Scientist: The target is an archaeal antitoxin SocA-like Panacea domain-containing protein, with the sequence MGKLLPFMKFLGKEAGFRFDIEKFEHRLMLQKYVFISKFLGLNLGYLYSMYLRGPYSPALADDYYTFADSYSLYKGDYAKELRGFDTRKFLKVIEGKDAKWLEIAATILSVYDRYRKKFYGDELIEKVISTSCDIKSATDVKKIHRVFEELKSVELIVV

The starting minibinder is GIMKLKLQLEDIADQIDFAVFKKRKAEESGTEEAIKEYEEAKQRVIDLVEEFLETLEEVIKAL

Predicted structure:
């Protein structure tokens, strides 16, 4: 289980996200929360692949199904176990965001993380947006641009 | 179109994982409620596959 249960407790207590295994939307959102946390100092060790609904880890899914009955029973000190995780910035990033926003944001971050060592400045922006649009071809391009700018405004993307 | 088919396949894969989870819960508890929840989850997989096949026929006809 590692730090997954502490992280899920943090989500419930501080983000108002009480994971419900019954809800498809919650399973998708947890995938994105765990992916995004990697950029904020919390690496839970899950390998991600790019799916049509954004980055997804089958290993994370295995874990949340395996330990479905354990989530509410966690009694540990999540603040201590999540030391190094920028919780304040994480909460600012996800505040008021729905599953679709998280899907797009995670897609953009995945592309950005791959490209930032190869491209810089305006070229980096162009490549990240272009590839994100290709991946999210059914999504309005204006929405992709808006999410990119939000990620830049909170300094998850630095150009 | 083809993108819709691919999204339906991802939805099917997710629902299969959920049905397997419900099967495990039914095996662990044996309650009528858990068995019913498993049968409902299984039926939802079947329904999604049927929707996929309908969409596939439409896409093939449009080619």
């Amino acid at each position: 289980m590692g730090k997954l249960l502490p992280f899920m407790k943090f989500l419930g207590k501080e983000a108002g996200f009480r994971f419900d295994i019954e809800k498809f939307e919650h399973r998708l959102m947890l995938q994105k929360y765990v992916f995004i946390s990697k950029f904020l100092g919390l690496n839970l060790g899950y390998l991600y692949s790019m799916y049509l609904r954004g980055p997804y880890s089958p290993a994370l899914a295995d874990d949340y199904y395996t330990f479905a009955d354990s989530y509410s029973l966690y009694k540990g000190d999540y603040a201590k176990e999540l030391r190094g995780f920028d919780t304040r910035k994480f909460l600012k990033v996800i505040e008021g965001k729905d599953a679709k926003w998280l899907e797009i944001a995670a897609t953009i971050l995945s592309v950005y993380d791959r490209y930032r060592k190869k491209f810089y400045g305006d070229e980096l922006i162009e490549k990240v947006i272009s590839t994100s649009c290709d991946i999210k071809s059914a999504t309005d391009v204006k929405k992709i641009h808006r999410v990119f700018e939000e990620l830049k405004s909170v300094e998850l993307i630095v150009v | 179109g083809i993108m819709k088919l691919k999204l339906q396949l991802e939805d099917i894969a997710d629902q299969i994982d959920f049905a397997v989870f419900k099967k495990r819960k039914a095996e662990e508890s044996g309650t009528e409620e858990a068995i019913k929840e498993y049968e409902e989850a299984k039926q939802r997989v079947i329904d999604l596959v049927e929707e996929f096949l309908e969409t596939l026929e439409e896409v093939i006809k449009a080619l």

All structures and outcomes here are computed predictions, judged at the interface, rather than measurements.

Do K6I and E10L in the binder's first helix impair binding?

Colleague: Yes, predicted binding is impaired. Both swap a charge for a hydrophobic side chain, but neither this variant nor the starting design docks reliably, so contacts cannot explain why.

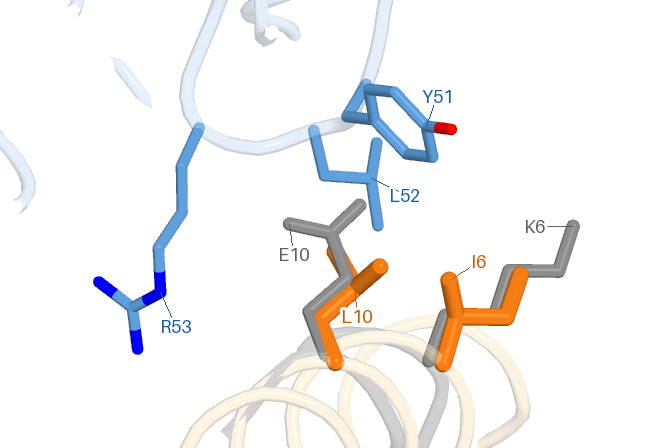
E10L and K6I with target Tyr51, Leu52 and Arg53, showing old side chains in gray, new ones in orange and target residues in blue. In every panel, a dashed line is a polar contact in that particular model; the text follows the consensus of the predictions, so the two can differ.

Scientist: What is the impact of R24W and K25I, farther along that helix?

Colleague: Predicted binding strength decreases relative to the start. Two positive side chains become hydrophobic, and the binder's placement remains uncertain.

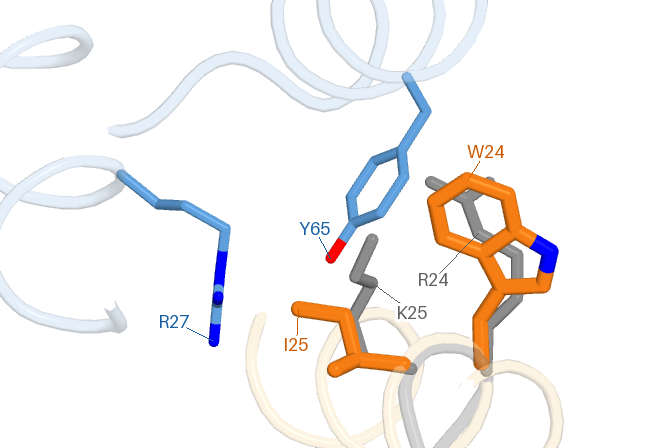
R24W and K25I with target Arg27 and Tyr65, the old binder overlaid on the new pose.

Scientist: In short, what is the expected effect of F18I with R24Y?

Colleague: They are expected to diminish binding. The first helix loses one aromatic ring and gains another, without a dependable pose to interpret.

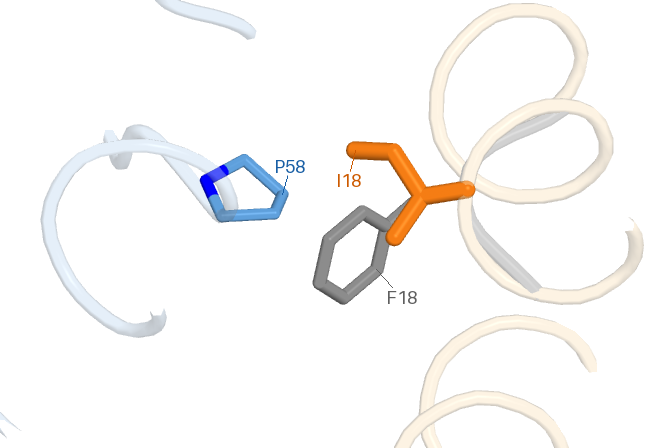
F18I with target Pro58, the old binder overlaid on the new pose.

Scientist: Do D14K and K22Y weaken binding?

Colleague: Yes, in the prediction they do. One reverses a charge on the first helix and the other replaces a charge with a ring. The docking is still too uncertain to suggest a cause.

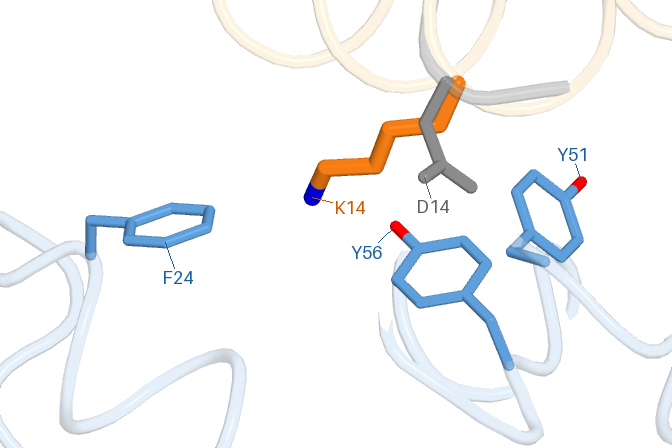
D14K with target Phe24, Tyr51 and Tyr56, the old binder overlaid on the new pose.

Scientist: How do D14A and F21L affect binding strength?

Colleague: Computed binding strength decreases. Both shrink side chains on the first helix, and again there are no trustworthy contacts. The starting design remains the running best.

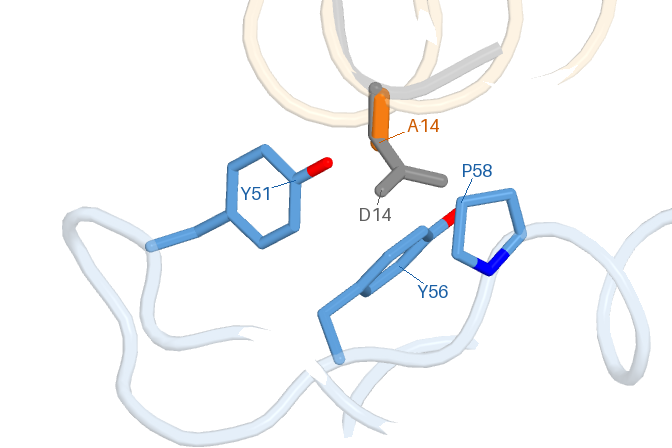
D14A with target Tyr51, Tyr56 and Pro58, the old binder overlaid on the new pose.

Scientist: What should I expect from Q15H with F21Y?

Colleague: They are expected to enhance binding greatly, and the binder now has a well-defined position. Its His15 rests against target Phe24, while its Tyr21 nestles among target Ile21, Tyr65 and Ala68. Histidine offers a flat ring to an aromatic neighbor, and tyrosine keeps phenylalanine's ring while adding a polar tip. Either could matter. This variant becomes the running best.

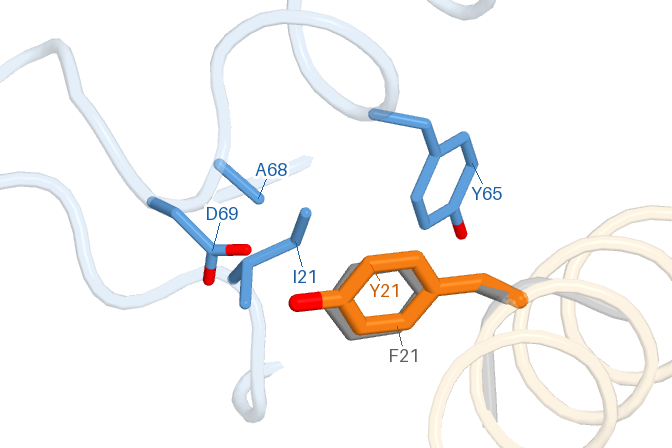
F21Y with target Ile21, Tyr65, Ala68 and Asp69.

Scientist: Do M3H, D14F, H15I and K25N together impair binding?

Colleague: Yes, predicted binding is severely impaired, and the pose becomes unreliable. In the running best, binder Met3 touches target Leu52, and binder Asp14 and His15 lie against target Phe24. Binder Asp14 and Lys25 also form salt bridges with target Arg27 and Asp69, respectively. Removing both charge pairs and a ring contact may be too much, though no single change can be blamed.

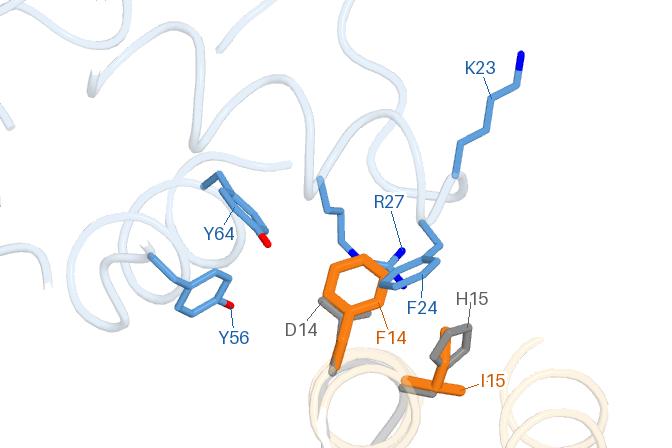
D14F and H15I with target Phe24, Arg27 and Tyr56, the variant overlaid on the earlier pose.

Scientist: What is the impact of D17V and Y21H?

Colleague: Predicted binding strength falls sharply, with no dependable docking. Binder Asp17 and Tyr21 both lean on target Tyr65 in the running best. The smaller histidine may fail to fill tyrosine's place beside target Ile21 and Ala68, but the valine could also contribute.

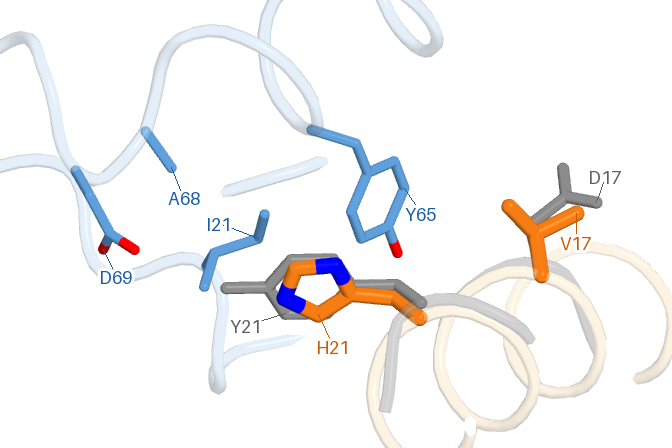
Y21H and D17V with target Ile21, Tyr65, Ala68 and Asp69.

Scientist: Briefly, what is the expected effect of D14L with K25R?

Colleague: They are expected to enhance binding. Binder Leu14 gives up aspartate's salt bridge to target Arg27, but keeps the contact with target Phe24 and adds target Tyr56. A hydrophobic side chain plausibly suits those two rings. Binder Arg25 preserves lysine's pairing with target Asp69, while binder Asp17 eases away from target Tyr65. Both changes carry forward into the running best, and the credit cannot be divided.

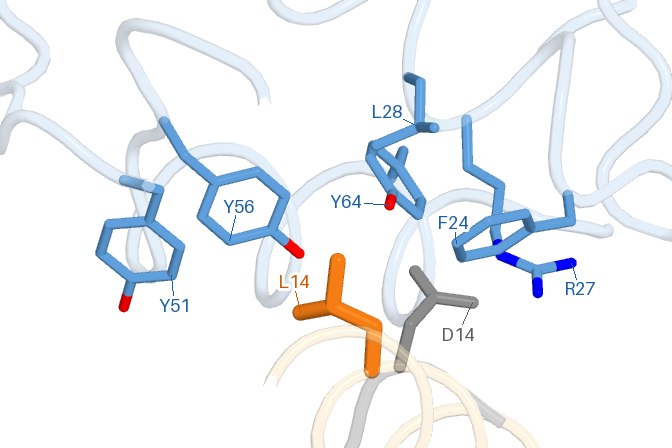
D14L with target Phe24, Arg27, Tyr51 and Tyr56.

Scientist: Do E10V, D11M, F18Y and K22G impair binding?

Colleague: Yes, modelled binding is impaired, and the binder docks differently. Its Glu10 had lain against target Tyr51 and Leu52, hydrogen bonding to the backbone of Leu52 and Arg53. Valine cannot make those side-chain bonds and only grazes target Pro58. Binder Asp11 and Lys22 had formed salt bridges with target Arg53 and Glu22, respectively; now the methionine meets target Tyr51 and the glycine just brushes Arg53.

The binder's ring at position 18 moves from target Glu22, Arg27 and Tyr65 to Phe24, Leu52 and Arg53. The lost polar contacts may have been holding the helix in register.

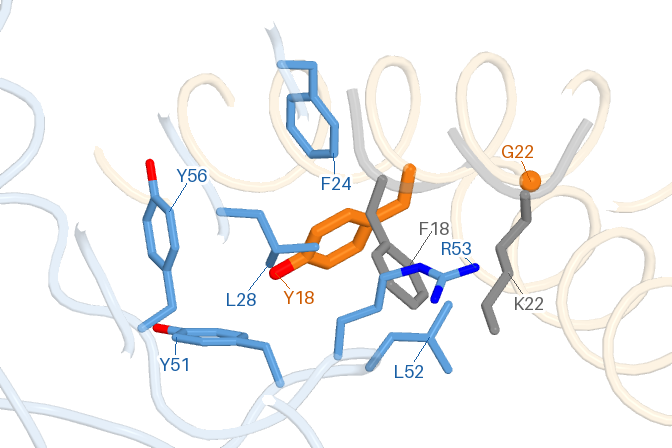
F18Y and K22G with target Phe24, Leu52 and Arg53, the old binder overlaid on the new pose.

Scientist: What do L7M, D11L, L14F and F18Y do to binding strength?

Colleague: Predicted strength drops steeply, and the placement becomes uncertain. These changes disturb binder Leu7 on target Leu52, binder Leu14 on target Phe24 and Tyr56, and binder Phe18's contacts. Leucine at position 11 also cannot pair with target Arg53. That lost charge or crowding by the larger ring at 14 might be responsible.

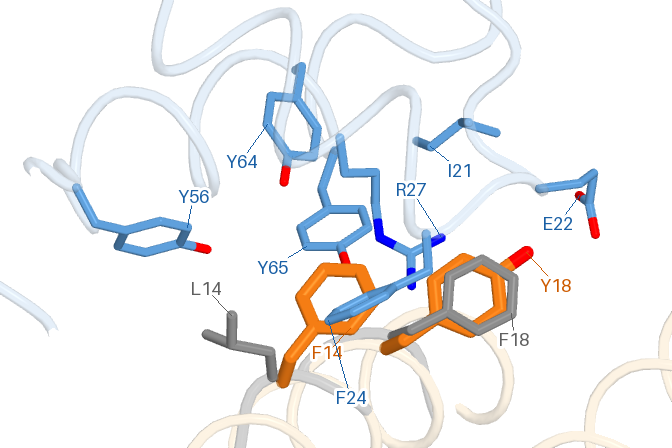
F18Y and L14F with target Glu22, Phe24, Arg27, Tyr56 and Tyr65, the variant overlaid on the earlier pose.

Scientist: What is the expected effect of K6M with D17S?

Colleague: They are expected to have essentially no effect on binding. Before and after, binder position 6 only skims target Leu52, and position 17 only skims target Tyr65. Such marginal contacts may explain why both charges can go. The running best is unchanged.

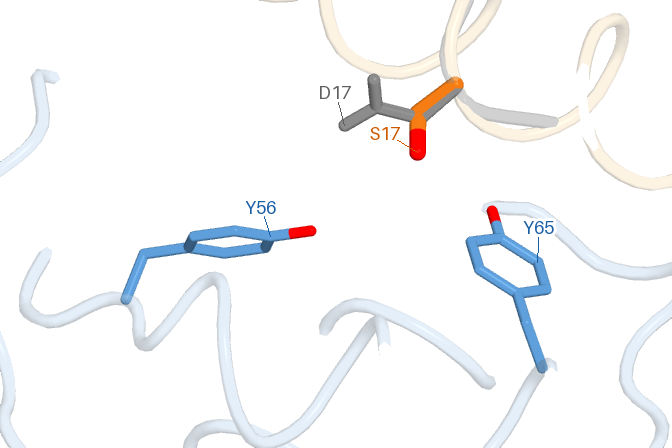
D17S with target Tyr56 and Tyr65.

Scientist: Does pairing L7I with D17S impair binding?

Colleague: Yes, predicted binding is greatly impaired. Yet binder Ile7 sits against target Leu52 as leucine did, and Ser17 still grazes target Tyr65. The contacts do not explain the drop.

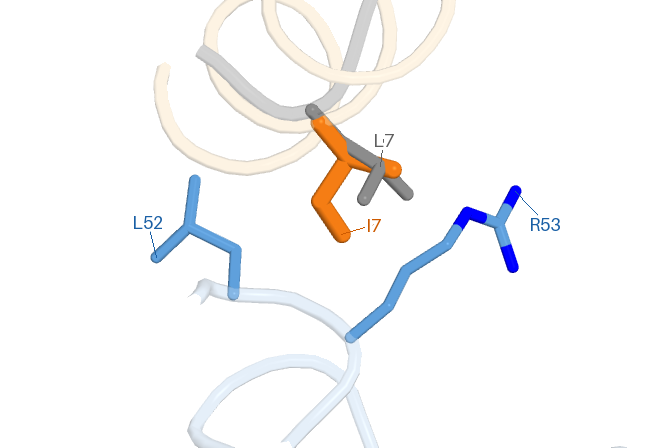
L7I with target Leu52 and Arg53.

Scientist: What is the impact of K6M, L7I, E33K and Y38F?

Colleague: Computed binding strength increases, and all four enter the running best. Binder Met6 remains at the fringe of target Leu52, and Ile7 keeps the hydrophobic contact with it. Positions 33 and 38, on the binder's second helix, have no persistent target contact before or after, so the gain has no evident source. L7I also appears in the previous variant, so its effect may depend on the accompanying changes.

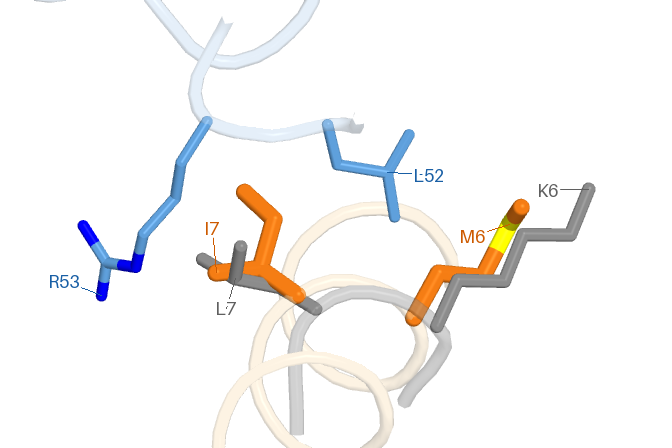
L7I and K6M with target Leu52 and Arg53.

Scientist: What should E10P and D11S do?

Colleague: They are expected to diminish binding greatly, leaving no reliable pose. Proline removes binder Glu10's hydrogen bonds to the target backbone and tends to disrupt helices. Serine removes the charge of binder Asp11, which lay against target Phe24 and Arg53 and formed a salt bridge with the latter. Together they probably undo the grip on this target loop.

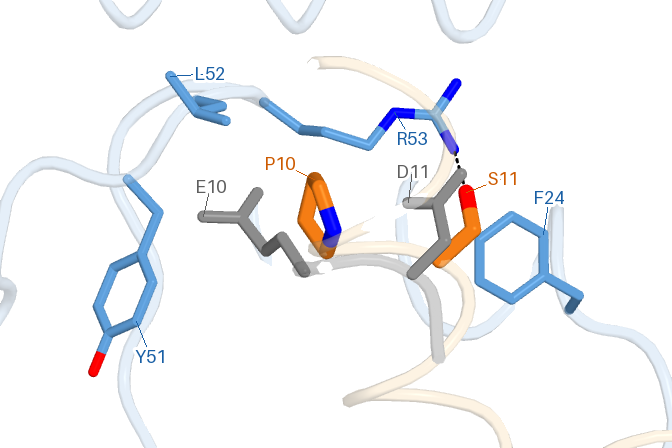
E10P and D11S with target Phe24, Tyr51, Leu52 and Arg53.

Scientist: Do F18Y and R24M impair binding?

Colleague: Yes, markedly so in the prediction. Binder Tyr18 keeps phenylalanine's contacts with target Glu22, Arg27 and Tyr65, and adds target Ile21 and a hydrogen bond to Glu22. Binder Met24 loses only arginine's light touch on target Tyr65 and Thr66. These contacts leave the decline unexplained, and show that an extra hydrogen bond does not guarantee a better design.

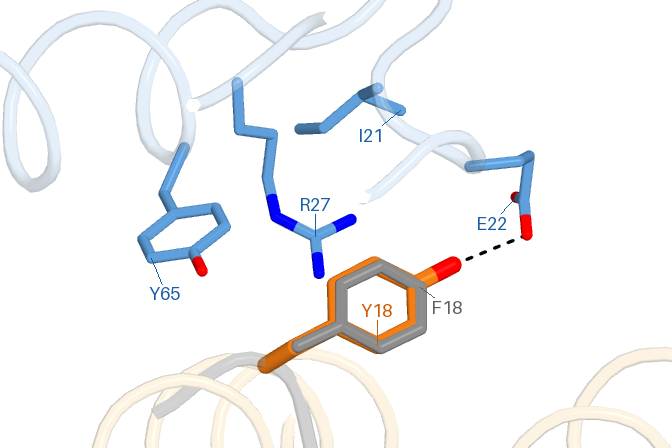
F18Y with target Ile21, Glu22, Arg27 and Tyr65.

Scientist: How do M3N and H15Y affect binding strength?

Colleague: Predicted strength decreases. Binder Met3, which lies against target Ala138 in the running best, becomes an asparagine hydrogen bonded to target Ser137. Binder Tyr15 meets target Phe24 as histidine did. The polar bond may be a poor trade for hydrophobic contact, or the larger ring may fit less well.

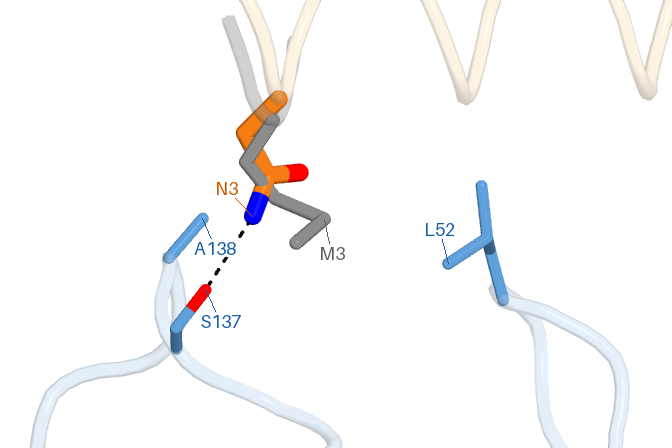
M3N with target Leu52, Ser137 and Ala138.

Scientist: What is the expected effect of L14D, H15E, R25K and T31S?

Colleague: They are expected to diminish binding greatly. Binder Asp14 and Glu15 both form salt bridges with target Arg27, but position 14 loses target Tyr56 and position 15 loses target Phe24. Binder Lys25 retains the pairing with target Asp69, and position 31, in a loop, has no lasting target contact either way. The likely lesson is that charge pairs do not compensate for uncovering this aromatic patch.

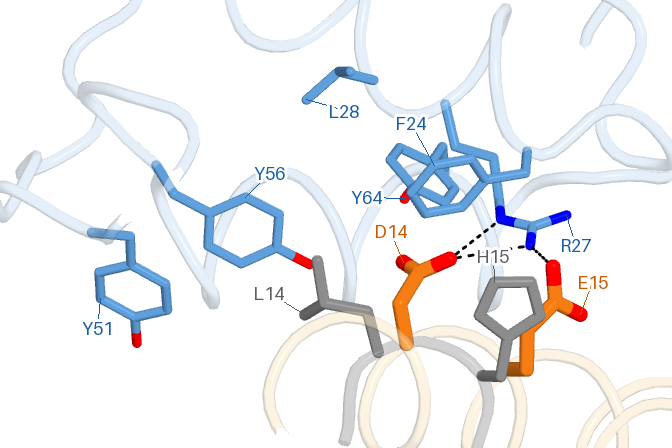
L14D and H15E with target Phe24, Arg27, Tyr51 and Tyr56.

Scientist: Which design is best overall?

Colleague: The one carrying K6M, L7I, D14L, Q15H, F21Y, K25R, E33K and Y38F. It has a confidently modelled interface and far better predicted binding than the start. Its sequence is GIMKLMIQLEDIALHIDFAVYKKRRAEESGTEKAIKEFEEAKQRVIDLVEEFLETLEEVIKAL

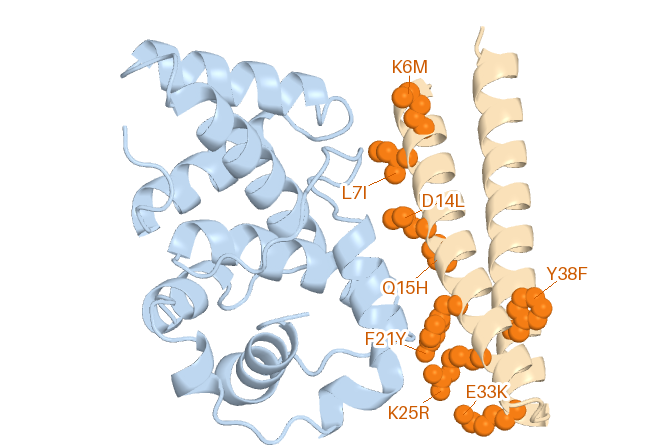
The final complex, with the target in pale blue, the binder in pale orange and side chains that differ from the start as orange spheres.

Scientist: What does this target want from a binder?

Colleague: The predictions favor one helix presenting hydrophobic and ring-shaped side chains, interspersed with matched charges. At its start, binder Met3 and Ile7 supply nonpolar contact with target Ala138 and Leu52. Acidic side chains at 10 and 11 engage the target's Tyr51 to Arg53 loop through backbone hydrogen bonds and a salt bridge.

In the middle, an aliphatic leucine at 14 meets target Phe24 and Tyr56, with histidine at 15 also on Phe24. Farther along, the favored rings are phenylalanine at 18, against target Glu22, Arg27 and Tyr65, and tyrosine at 21, against target Ile21, Tyr65 and Ala68. Positive side chains at binder positions 22 and 25 pair with target Glu22 and Asp69. Binder Glu37 sits near the like-charged target Glu22, a possible repulsion that remains untested.

Because the changes come in groups, these preferences are inferences. The predictions argue against removing the acids at 10 and 11, putting proline in the helix, shrinking the ring at 21, replacing the phenylalanine at 18, or trading the aromatic contacts at 14 and 15 for salt bridges.